The surface that this nanobody covered on RsfS, the ribosomal silencing factor from Saprospira, ran from a helix near the N-terminus across neighbouring strands to the C-terminal tail. It mixed acidic and amide side chains with a lysine and several hydrophobic residues.

Target sequence: MNKQELSQKEEKMPQLQDLLAVAVEAMQDRKAVNIVSLDLSGVDEASTNIFLICHGTSSTHINGIAKNIEKALWEQLGERPNHTEGKQGGHWRLLDYFTLVIHVFNEEKRKFYNLEGLWSDADRKEYPTL

Starting nanobody: EVQLVESGGGVVQPGGSLRLSCAASGFTFSLGPMYWYRQAAGIERELIASIGSGGSASYVDSVKGRFTISRDNSENTMYLQMNSLRAEDTGLYYCATDYISGGRNYTVWGQGTLVTVSS

Predicted complex (target, then binder):
């Protein structure tokens, strides 16, 4: 059972469900565009379970989304990223929390890297925005 | 197992009020967003309100000012207070949340509660 395997692996870490819930809300709070997850659990070569992807409309917006995700995960779950990329550029932020890897792109970079096409075998889910 | 159970629907006159409840179990209710959707006959479900874990709410324009979404994290329950109801508010109302189980990432829905606004 996948739940039991995750529970034993994450005994002292938040569940993937909790990480995802907090991260999605943080994206929604900052009006992130087109929030999508790619569930990689059934892909043998993947080292993570979920890619969570969105984009922003400016470098300030992208950085604001990423900062809000980090803030929310720290404040609510006590989690800091294992690895981050893109602090300087403002075109693409990557936040790596092991089982959840978060990408905040500008729209051009989202299309260019095309993670959604590269991982077309992943289960894709869209998240609502108001 | 994650379950959402709506209640509080009924028949009401235009201008009337109803309060819907969504009882939740099987996940950490205090984290992450919760949603209300509605579905009128012949139309796809539409998102009408969302609420963050801290109570921050958002609404579509058609219900803004008339509907209030709230949550009580200690009782694992979300609410929708509907005031100044109109005929176009008639439909099946669903609560929803996002969930991961068994390697699947999906939306959990309740069964829906029917609201009928008619004179």
């Amino acid at each position: 059972m996948n739940k039991q395997e995750l529970s034993q692996k994450e005994e002292k870490m938040p569940q993937l469900q909790d990480l995802l819930a907090v991260a999605v809300e943080a994206m929604q709070d900052r009006k992130a565009v087109n929030i999508v997850s790619l569930d990689l659990s059934g892909v043998d070569e993947a080292s993570t379970n979920i890619f969570l992807i969105c984009h922003g409309t400016s470098s300030t917006h992208i950085n604001g989304i990423a900062k809000n995700i980090e803030k929310a995960l720290w404040e609510q779950l006590g989690e800091r990223p294992n690895h981050t990329e893109g602090k300087q550029g403002g075109h693409w932020r990557l936040l790596d929390y092991f089982t959840l890897v978060i990408h905040v792109f500008n729209e051009e970079k989202r299309k260019f890297y095309n993670l959604e096409g590269l991982w077309s075998d992943a289960d894709r889910k869209e998240y609502p925005t108001l | 197992e994650v379950q959402l159970v709506e209640s509080g629907g009924g028949v009401v006159q235009p201008g009337g009020s109803l309060r819907l409840s969504c009882a939740a179990s099987g996940f950490t209710f205090s984290l992450g967003p919760m949603y209300w959707y509605r579905q009128a006959a012949g139309i796809e479900r539409e998102l009408i309100a969302s609420i963050g874990s801290g109570g921050s709410a958002s609404y579509v324009d058609s219900v803004k000012g008339r509907f209030t979404i709230s949550r009580d994290n200690s009782e694992n329950t979300m609410y929708l207070q509907m005031n100044s109801l109109r005929a176009e508010d008639t439909g099946l109302y669903y609560c929803a949340t996002d969930y991961i189980s068994g390697g699947r990432n999906y939306t959990v829905w309740g069964q829906g509660t029917l609201v009928t606004v008619s004179s």

Residues are numbered sequentially along each chain, not by an antibody scheme. Nothing was measured: every structure was predicted, and every outcome came from comparing those computed interfaces.

In the starting complex, the binder's CDR1 and CDR2 lay along the target helix from Asp18 to Gln28. CDR3 reached from target Leu16 and Gln17 across to Lys125 and Tyr127, while binder Leu47 and Ser58 met Leu130 in the tail. Each step made replacements in the parent, meaning the best design up to that point.

The first step, I100Y in CDR3, was expected to hurt badly. Binder Ile100 had nestled against target Leu16, Leu20 and Ile50, with a backbone hydrogen bond to Gln17. The tyrosine variant could not be placed reliably on the target. A long ring with a polar tip probably fitted this aliphatic patch poorly.

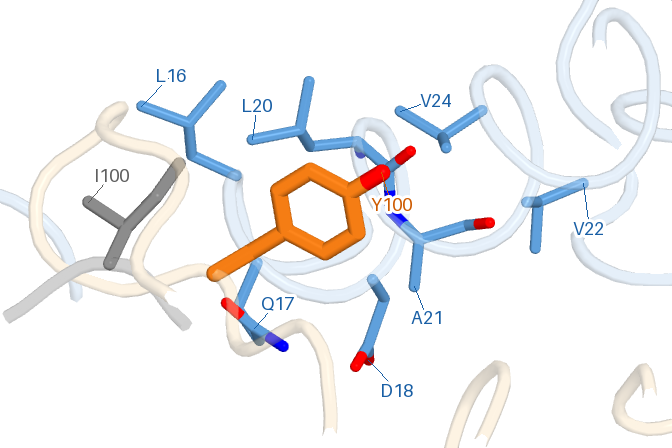
I100Y overlaid on the parent's pose near target Leu16, Gln17 and Leu20, with the old side chain gray, the new one orange and target residues blue. Dashes in these pictures mark polar contacts in a single prediction; only those that persist from model to model count as bonds in the text.

G32Q in CDR1 with Y99L in CDR3 came out ahead in the prediction and became the parent. Binder Gly32 had only grazed target Ala21 and Glu25, whereas Gln32 formed a hydrogen bond to Gln17. Binder Leu99 rested against that same glutamine, as the tyrosine had. Elsewhere, the binder lost Thr28's hydrogen bond to target Asp18, Leu31's contact with Val22 and Asp98's backbone bond to Gln17. The new amide bond may have outweighed these losses, but neither replacement was tried alone.

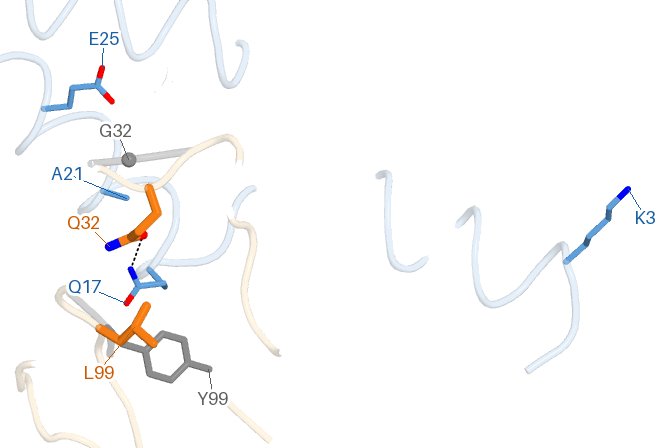
G32Q and Y99L with target Gln17, Ala21 and Glu25.

The next step combined I100L and N105M in CDR3 and scored far below the parent. Binder Asn105 had hydrogen-bonded to target Ser37 and Tyr127 and leaned on Lys125. Methionine lacks the amide for those bonds, and leucine moves the branch point of the side chain facing target Leu16, Leu20 and Ile50. No dependable complex emerged to show which mattered.

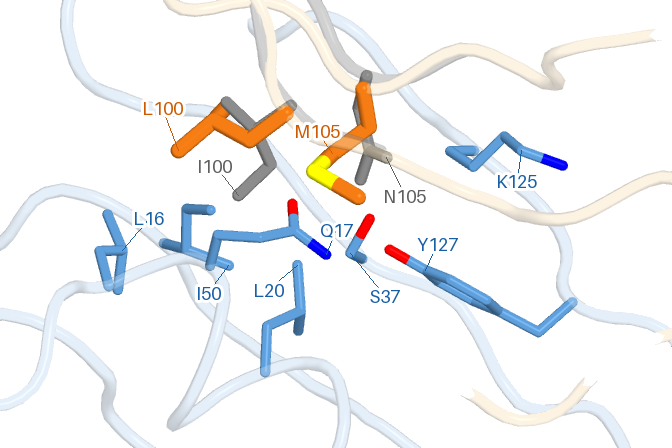
I100L and N105M among target Leu16, Leu20, Ser37, Ile50 and Tyr127.

G52S in CDR2 together with N105L was predicted to be severely damaging. Binder Gly52 had made only glancing contact with target Glu25, and serine added a small polar group there. Leucine kept roughly the shape of binder Asn105 but presented hydrocarbon to the hydroxyls of target Ser37 and Tyr127. The binding mode became uncertain, leaving the cause open.

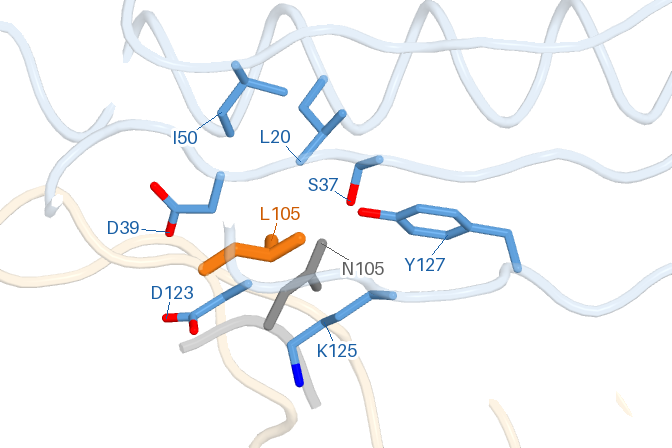
N105L with target Ser37, Asp39, Lys125 and Tyr127.

With S53Q in CDR2 and R104E in CDR3, the nanobody was expected to be a much weaker binder. Its Ser53 had held target Glu25 through both backbone and side-chain hydrogen bonds, a close arrangement that a longer glutamine might not reproduce. Its Arg104 had been just within reach of target Asp39 and Asp123, so glutamate may have introduced repulsion. The variant had no trustworthy placement against which to check either idea.

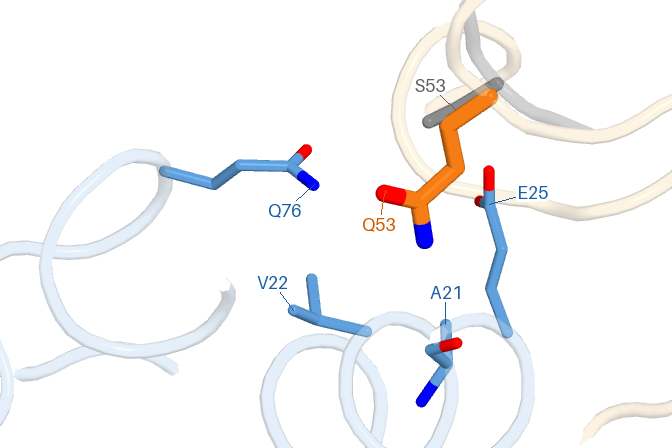
S53Q superimposed on the parent's pose beside target Ala21, Val22 and Glu25.

L31F in CDR1, paired with R104H, came out behind in the prediction. Binder Leu31 had lain against target Asp18, and the larger Phe31 reached Val22 and Leu77 as well. Binder His104 made a hydrogen bond to target Asp123, which the arginine had hardly touched. Both positions gained contacts, so the contacts did not explain the decline.

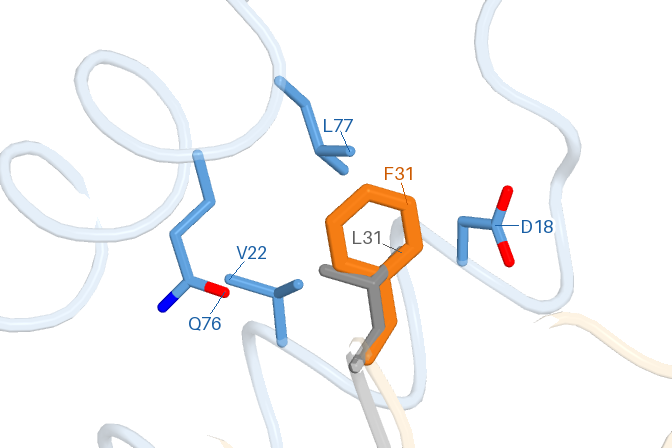
L31F with target Asp18, Val22, Gln76 and Leu77.

On its own, L31D scored far below the parent. It put a carboxylate where binder Leu31 had rested on target Asp18, and the prediction no longer settled on a clear complex. Repulsion between the acids, along with the loss of nonpolar surface, was a likely reason.

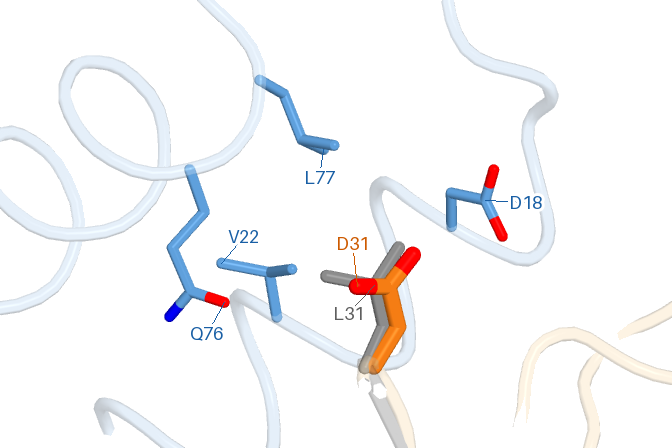
L31D laid over the parent's pose near target Asp18 and Val22.

G52A with N105L was expected to hurt greatly. Alanine added only a methyl group to the binder near target Glu25, while leucine again removed the amide facing Ser37 and Tyr127. The nanobody's position was left in doubt. Suspicion fell on N105L as the replacement shared with the G52S variant, although both designs had also given up the glycine.

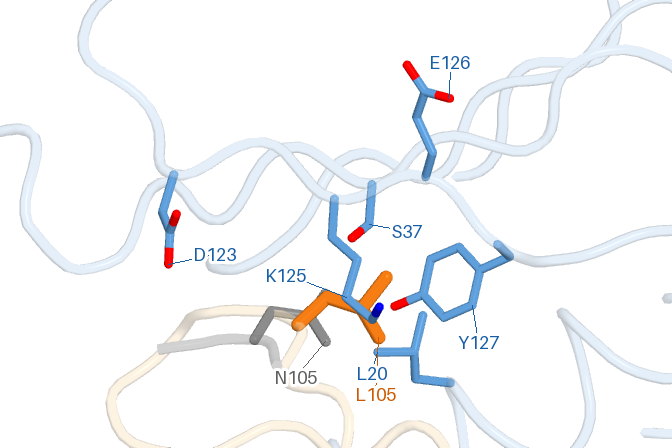
N105L on the parent's pose, with target Ser37, Lys125 and Tyr127.

Pairing N105L with T107D in CDR3 left the design far behind in the prediction. Binder Thr107 had hydrogen-bonded to target Lys125, against which Asn105 also lay. Aspartate could in principle pair with that lysine, but there was no credible complex to support such a bridge. N105L had now fared poorly with different partners, which suggested a cost without isolating it.

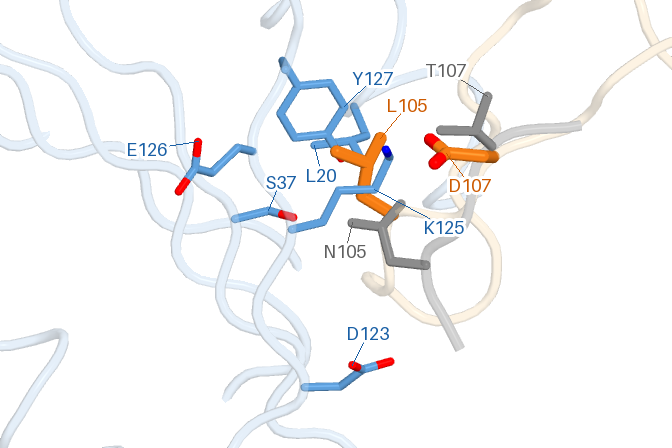
N105L and T107D overlaid on the parent's pose by target Ser37, Lys125 and Tyr127.

The single CDR3 replacement D98H was predicted to be highly damaging. Binder Asp98 had formed a salt bridge with target Lys125 and sat against both that residue and Tyr127. Histidine is bulkier and mostly uncharged, and the variant found no convincing position. The simplest inference was that the target's lysine favored a compact, negatively charged partner here.

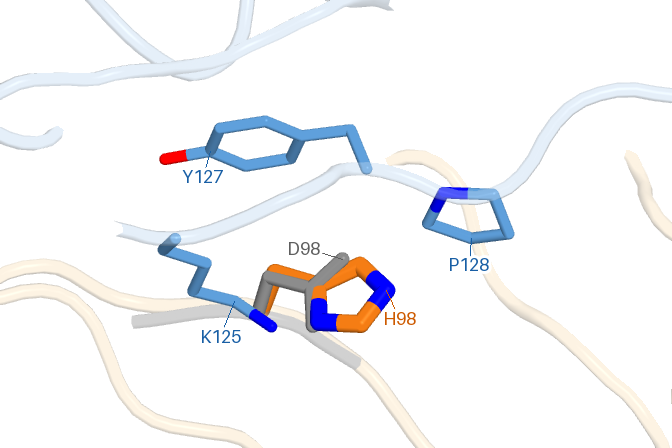
D98H superimposed on the parent's pose beside target Lys125, Tyr127 and Pro128.

L31I and Y35F, both in CDR1, together scored far below the parent. Binder Tyr35 had hydrogen-bonded to target Gln28 and rested on Pro128, and phenylalanine kept the ring without the hydroxyl. Isoleucine changed the branching of the binder side chain next to target Asp18. The missing hydroxyl was a plausible cause, but the complex was too uncertain to separate the effects.

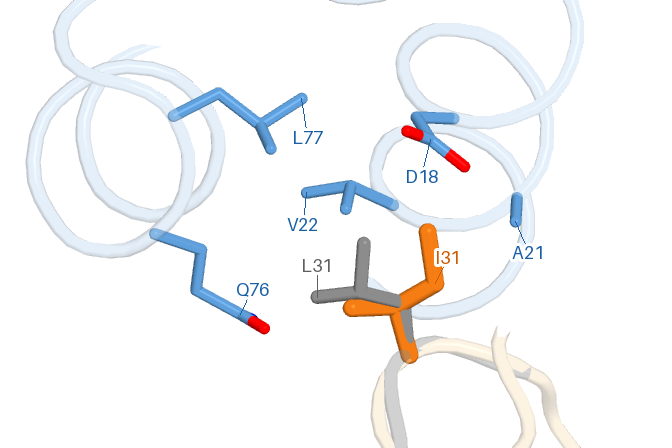
L31I on the parent's pose near target Asp18, Ala21 and Val22.

Y35G with the CDR2 replacement S58I was expected to give a far weaker binder. Glycine removed both the ring that met target Pro128 and the hydroxyl that bonded to Gln28. Isoleucine was chemically a reasonable neighbour for target Leu130, which binder Ser58 had touched. That made the lost tyrosine the likelier cause, though no reliable arrangement was obtained.

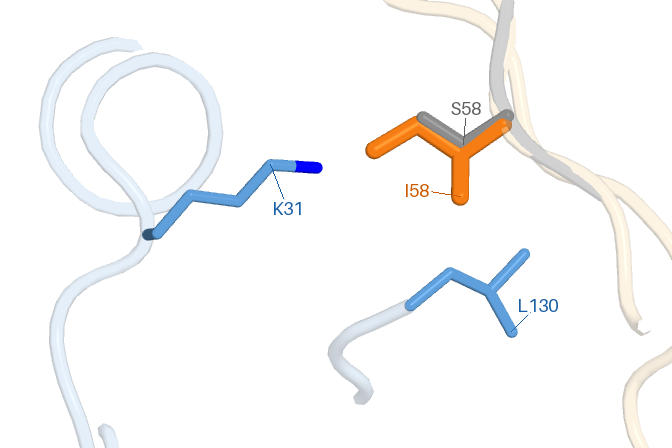
S58I laid over the parent's pose with target Lys31 and Leu130.

The step combining T28I in CDR1 with G52H scored below the parent. Binder residue 28 only brushed target Asp18, whether threonine or isoleucine. Binder His52 pressed against target Glu25, Gln28 and Asp29, where glycine had made almost no contact. A large side chain could therefore be accommodated, but covering polar groups without hydrogen-bonding to them may have carried a cost.

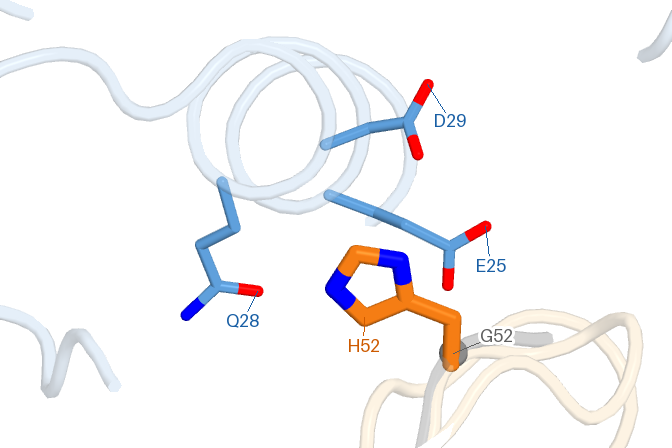
G52H with target Glu25, Gln28 and Asp29.

Y106G in CDR3 was predicted to be advantageous and was carried forward. Binder residue 106 scarcely met target Lys125 before or after, and the changes appeared elsewhere. Binder Ile100 gained packing against target Gln17, while Asn105 lost its hydrogen bonds to target Ser37 and Tyr127 and its close contact with Lys125. Glycine may have let the loop settle differently. The Asn105 bonds were evidently dispensable in this setting, so their loss alone was a doubtful explanation for the earlier results at that position.

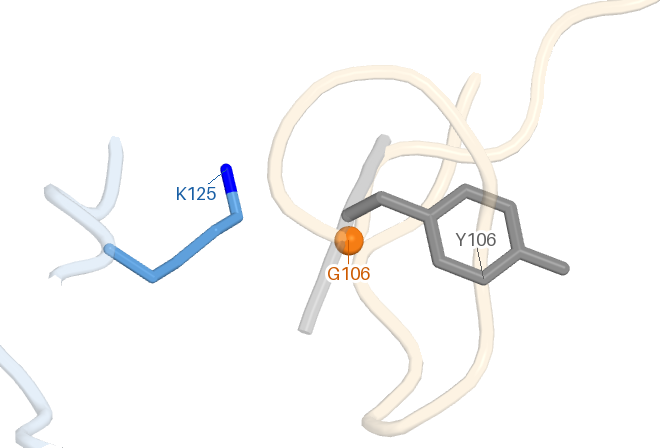
Y106G beside target Lys125.

P33F in CDR1 with I100L came out far behind the new parent in the prediction. Binder Phe33 kept the proline's contact with target Glu25 and added Gln28. Binder Leu100 met target Leu16, Gln17 and Leu20 as isoleucine had, backbone hydrogen bond included. These contacts did not account for so large a drop, which might have reflected the loss of proline's rigidity or isoleucine's exact shape.

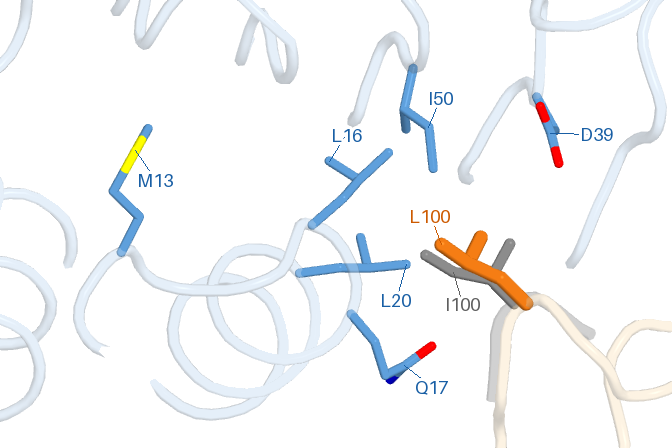
I100L among target Leu16, Gln17, Leu20 and Ile50.

S50L and S58Y, both in CDR2, were expected to help, and the pair passed into the parent. Binder Tyr58 kept the serine's contact with target Leu130 and was long enough to hydrogen-bond to Asp29, linking the tail to the helix. Binder Ser50 had skimmed target Leu130, and Leu50 extended that light contact to Gln28 and Pro128. The tyrosine offered the more visible explanation, but the gain belonged to the pair.

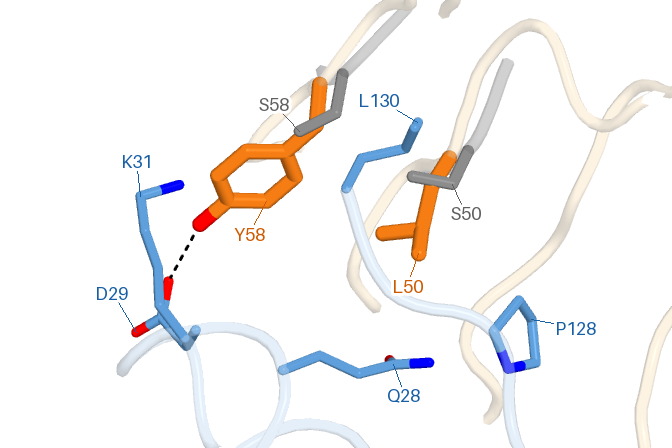
S50L and S58Y with target Gln28, Asp29, Pro128 and Leu130.

Y35H with N105D was predicted to do heavy damage. Binder His35 still lay against target Pro128 but lacked the tyrosine's hydrogen bond to Gln28. Binder residue 105 stayed at the margin of target Lys125 in either form. Nearby, binder Leu47 shifted from target Leu130 to Pro128, and Leu50 closed onto that proline too. The lost bond and altered packing at the tail pointed toward Y35H, without clearing the new aspartate.

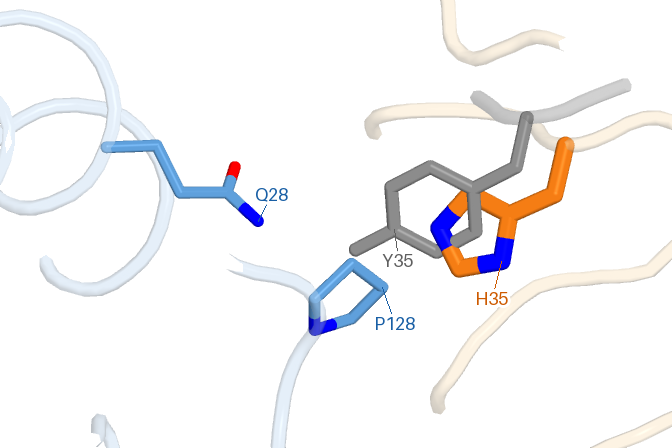
Y35H with target Gln28 and Pro128.

I100P together with T107I scored far below the parent. Proline has no backbone NH and constrains a loop, so it may have disrupted binder Ile100's backbone bond to target Gln17 as well as its fit against Leu16, Leu20 and Ile50. Isoleucine removed the hydroxyl with which binder Thr107 had bonded to target Lys125. The variant could not be positioned with any certainty.

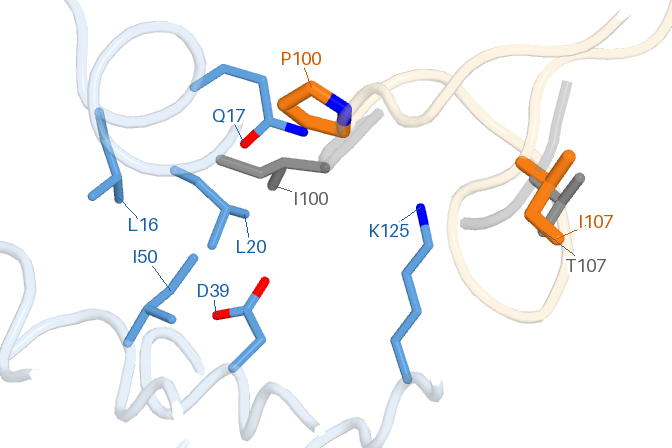
I100P and T107I with target Leu16, Gln17, Leu20, Ile50 and Lys125.

The best design of the series carried G32Q, S50L, S58Y, Y99L and Y106G. It was expected to be a much stronger binder than the starting nanobody, and its interface was predicted with confidence.

Final nanobody: EVQLVESGGGVVQPGGSLRLSCAASGFTFSLQPMYWYRQAAGIERELIALIGSGGSAYYVDSVKGRFTISRDNSENTMYLQMNSLRAEDTGLYYCATDLISGGRNGTVWGQGTLVTVSS

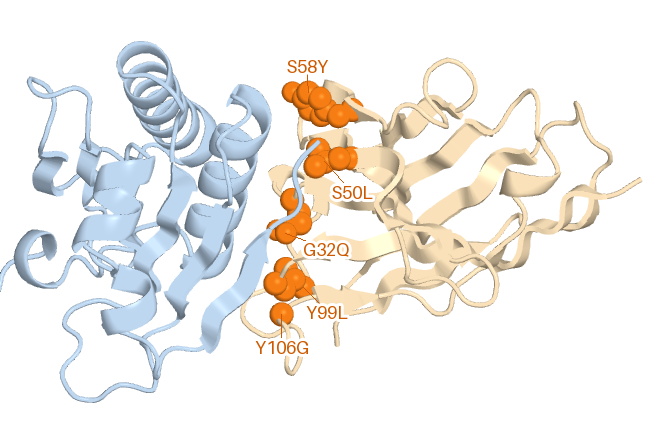
The whole final complex, with the target pale blue, the binder pale orange and the side chains that differ from the start as orange spheres.

In CDR3, the predictions favored isoleucine at binder position 100 against target Leu16, Leu20 and Ile50, with its backbone free to bond to Gln17, and aspartate at 98 opposite target Lys125. Single replacements supported both choices, as well as glycine over tyrosine at 106. The best design also kept the hydroxyl of Thr107 on target Lys125 and had Leu99 against Gln17.

Along the helix and tail, the predictions favored polar groups that reached a partner: binder Gln32 for target Gln17, Ser53 for Glu25, Tyr35 for Gln28 and Tyr58 for Asp29. The tyrosines also covered target Pro128 and Leu130, with binder Leu47 and Leu50 alongside, while binder Leu31 and Pro33 supplied nonpolar contact with the helix. Most of these preferences rested on paired replacements and were less certain.

The clearest things to avoid in the binder were tyrosine at 100, histidine at 98 and aspartate at 31, next to target Asp18. Every design that replaced binder Tyr35, Gly52, Arg104 or Asn105 also fell behind, always with a second replacement present. Extra contact was no guarantee of a predicted gain, since variants with larger rings at 31, 33 or 52 touched more of the target and still scored below their parents.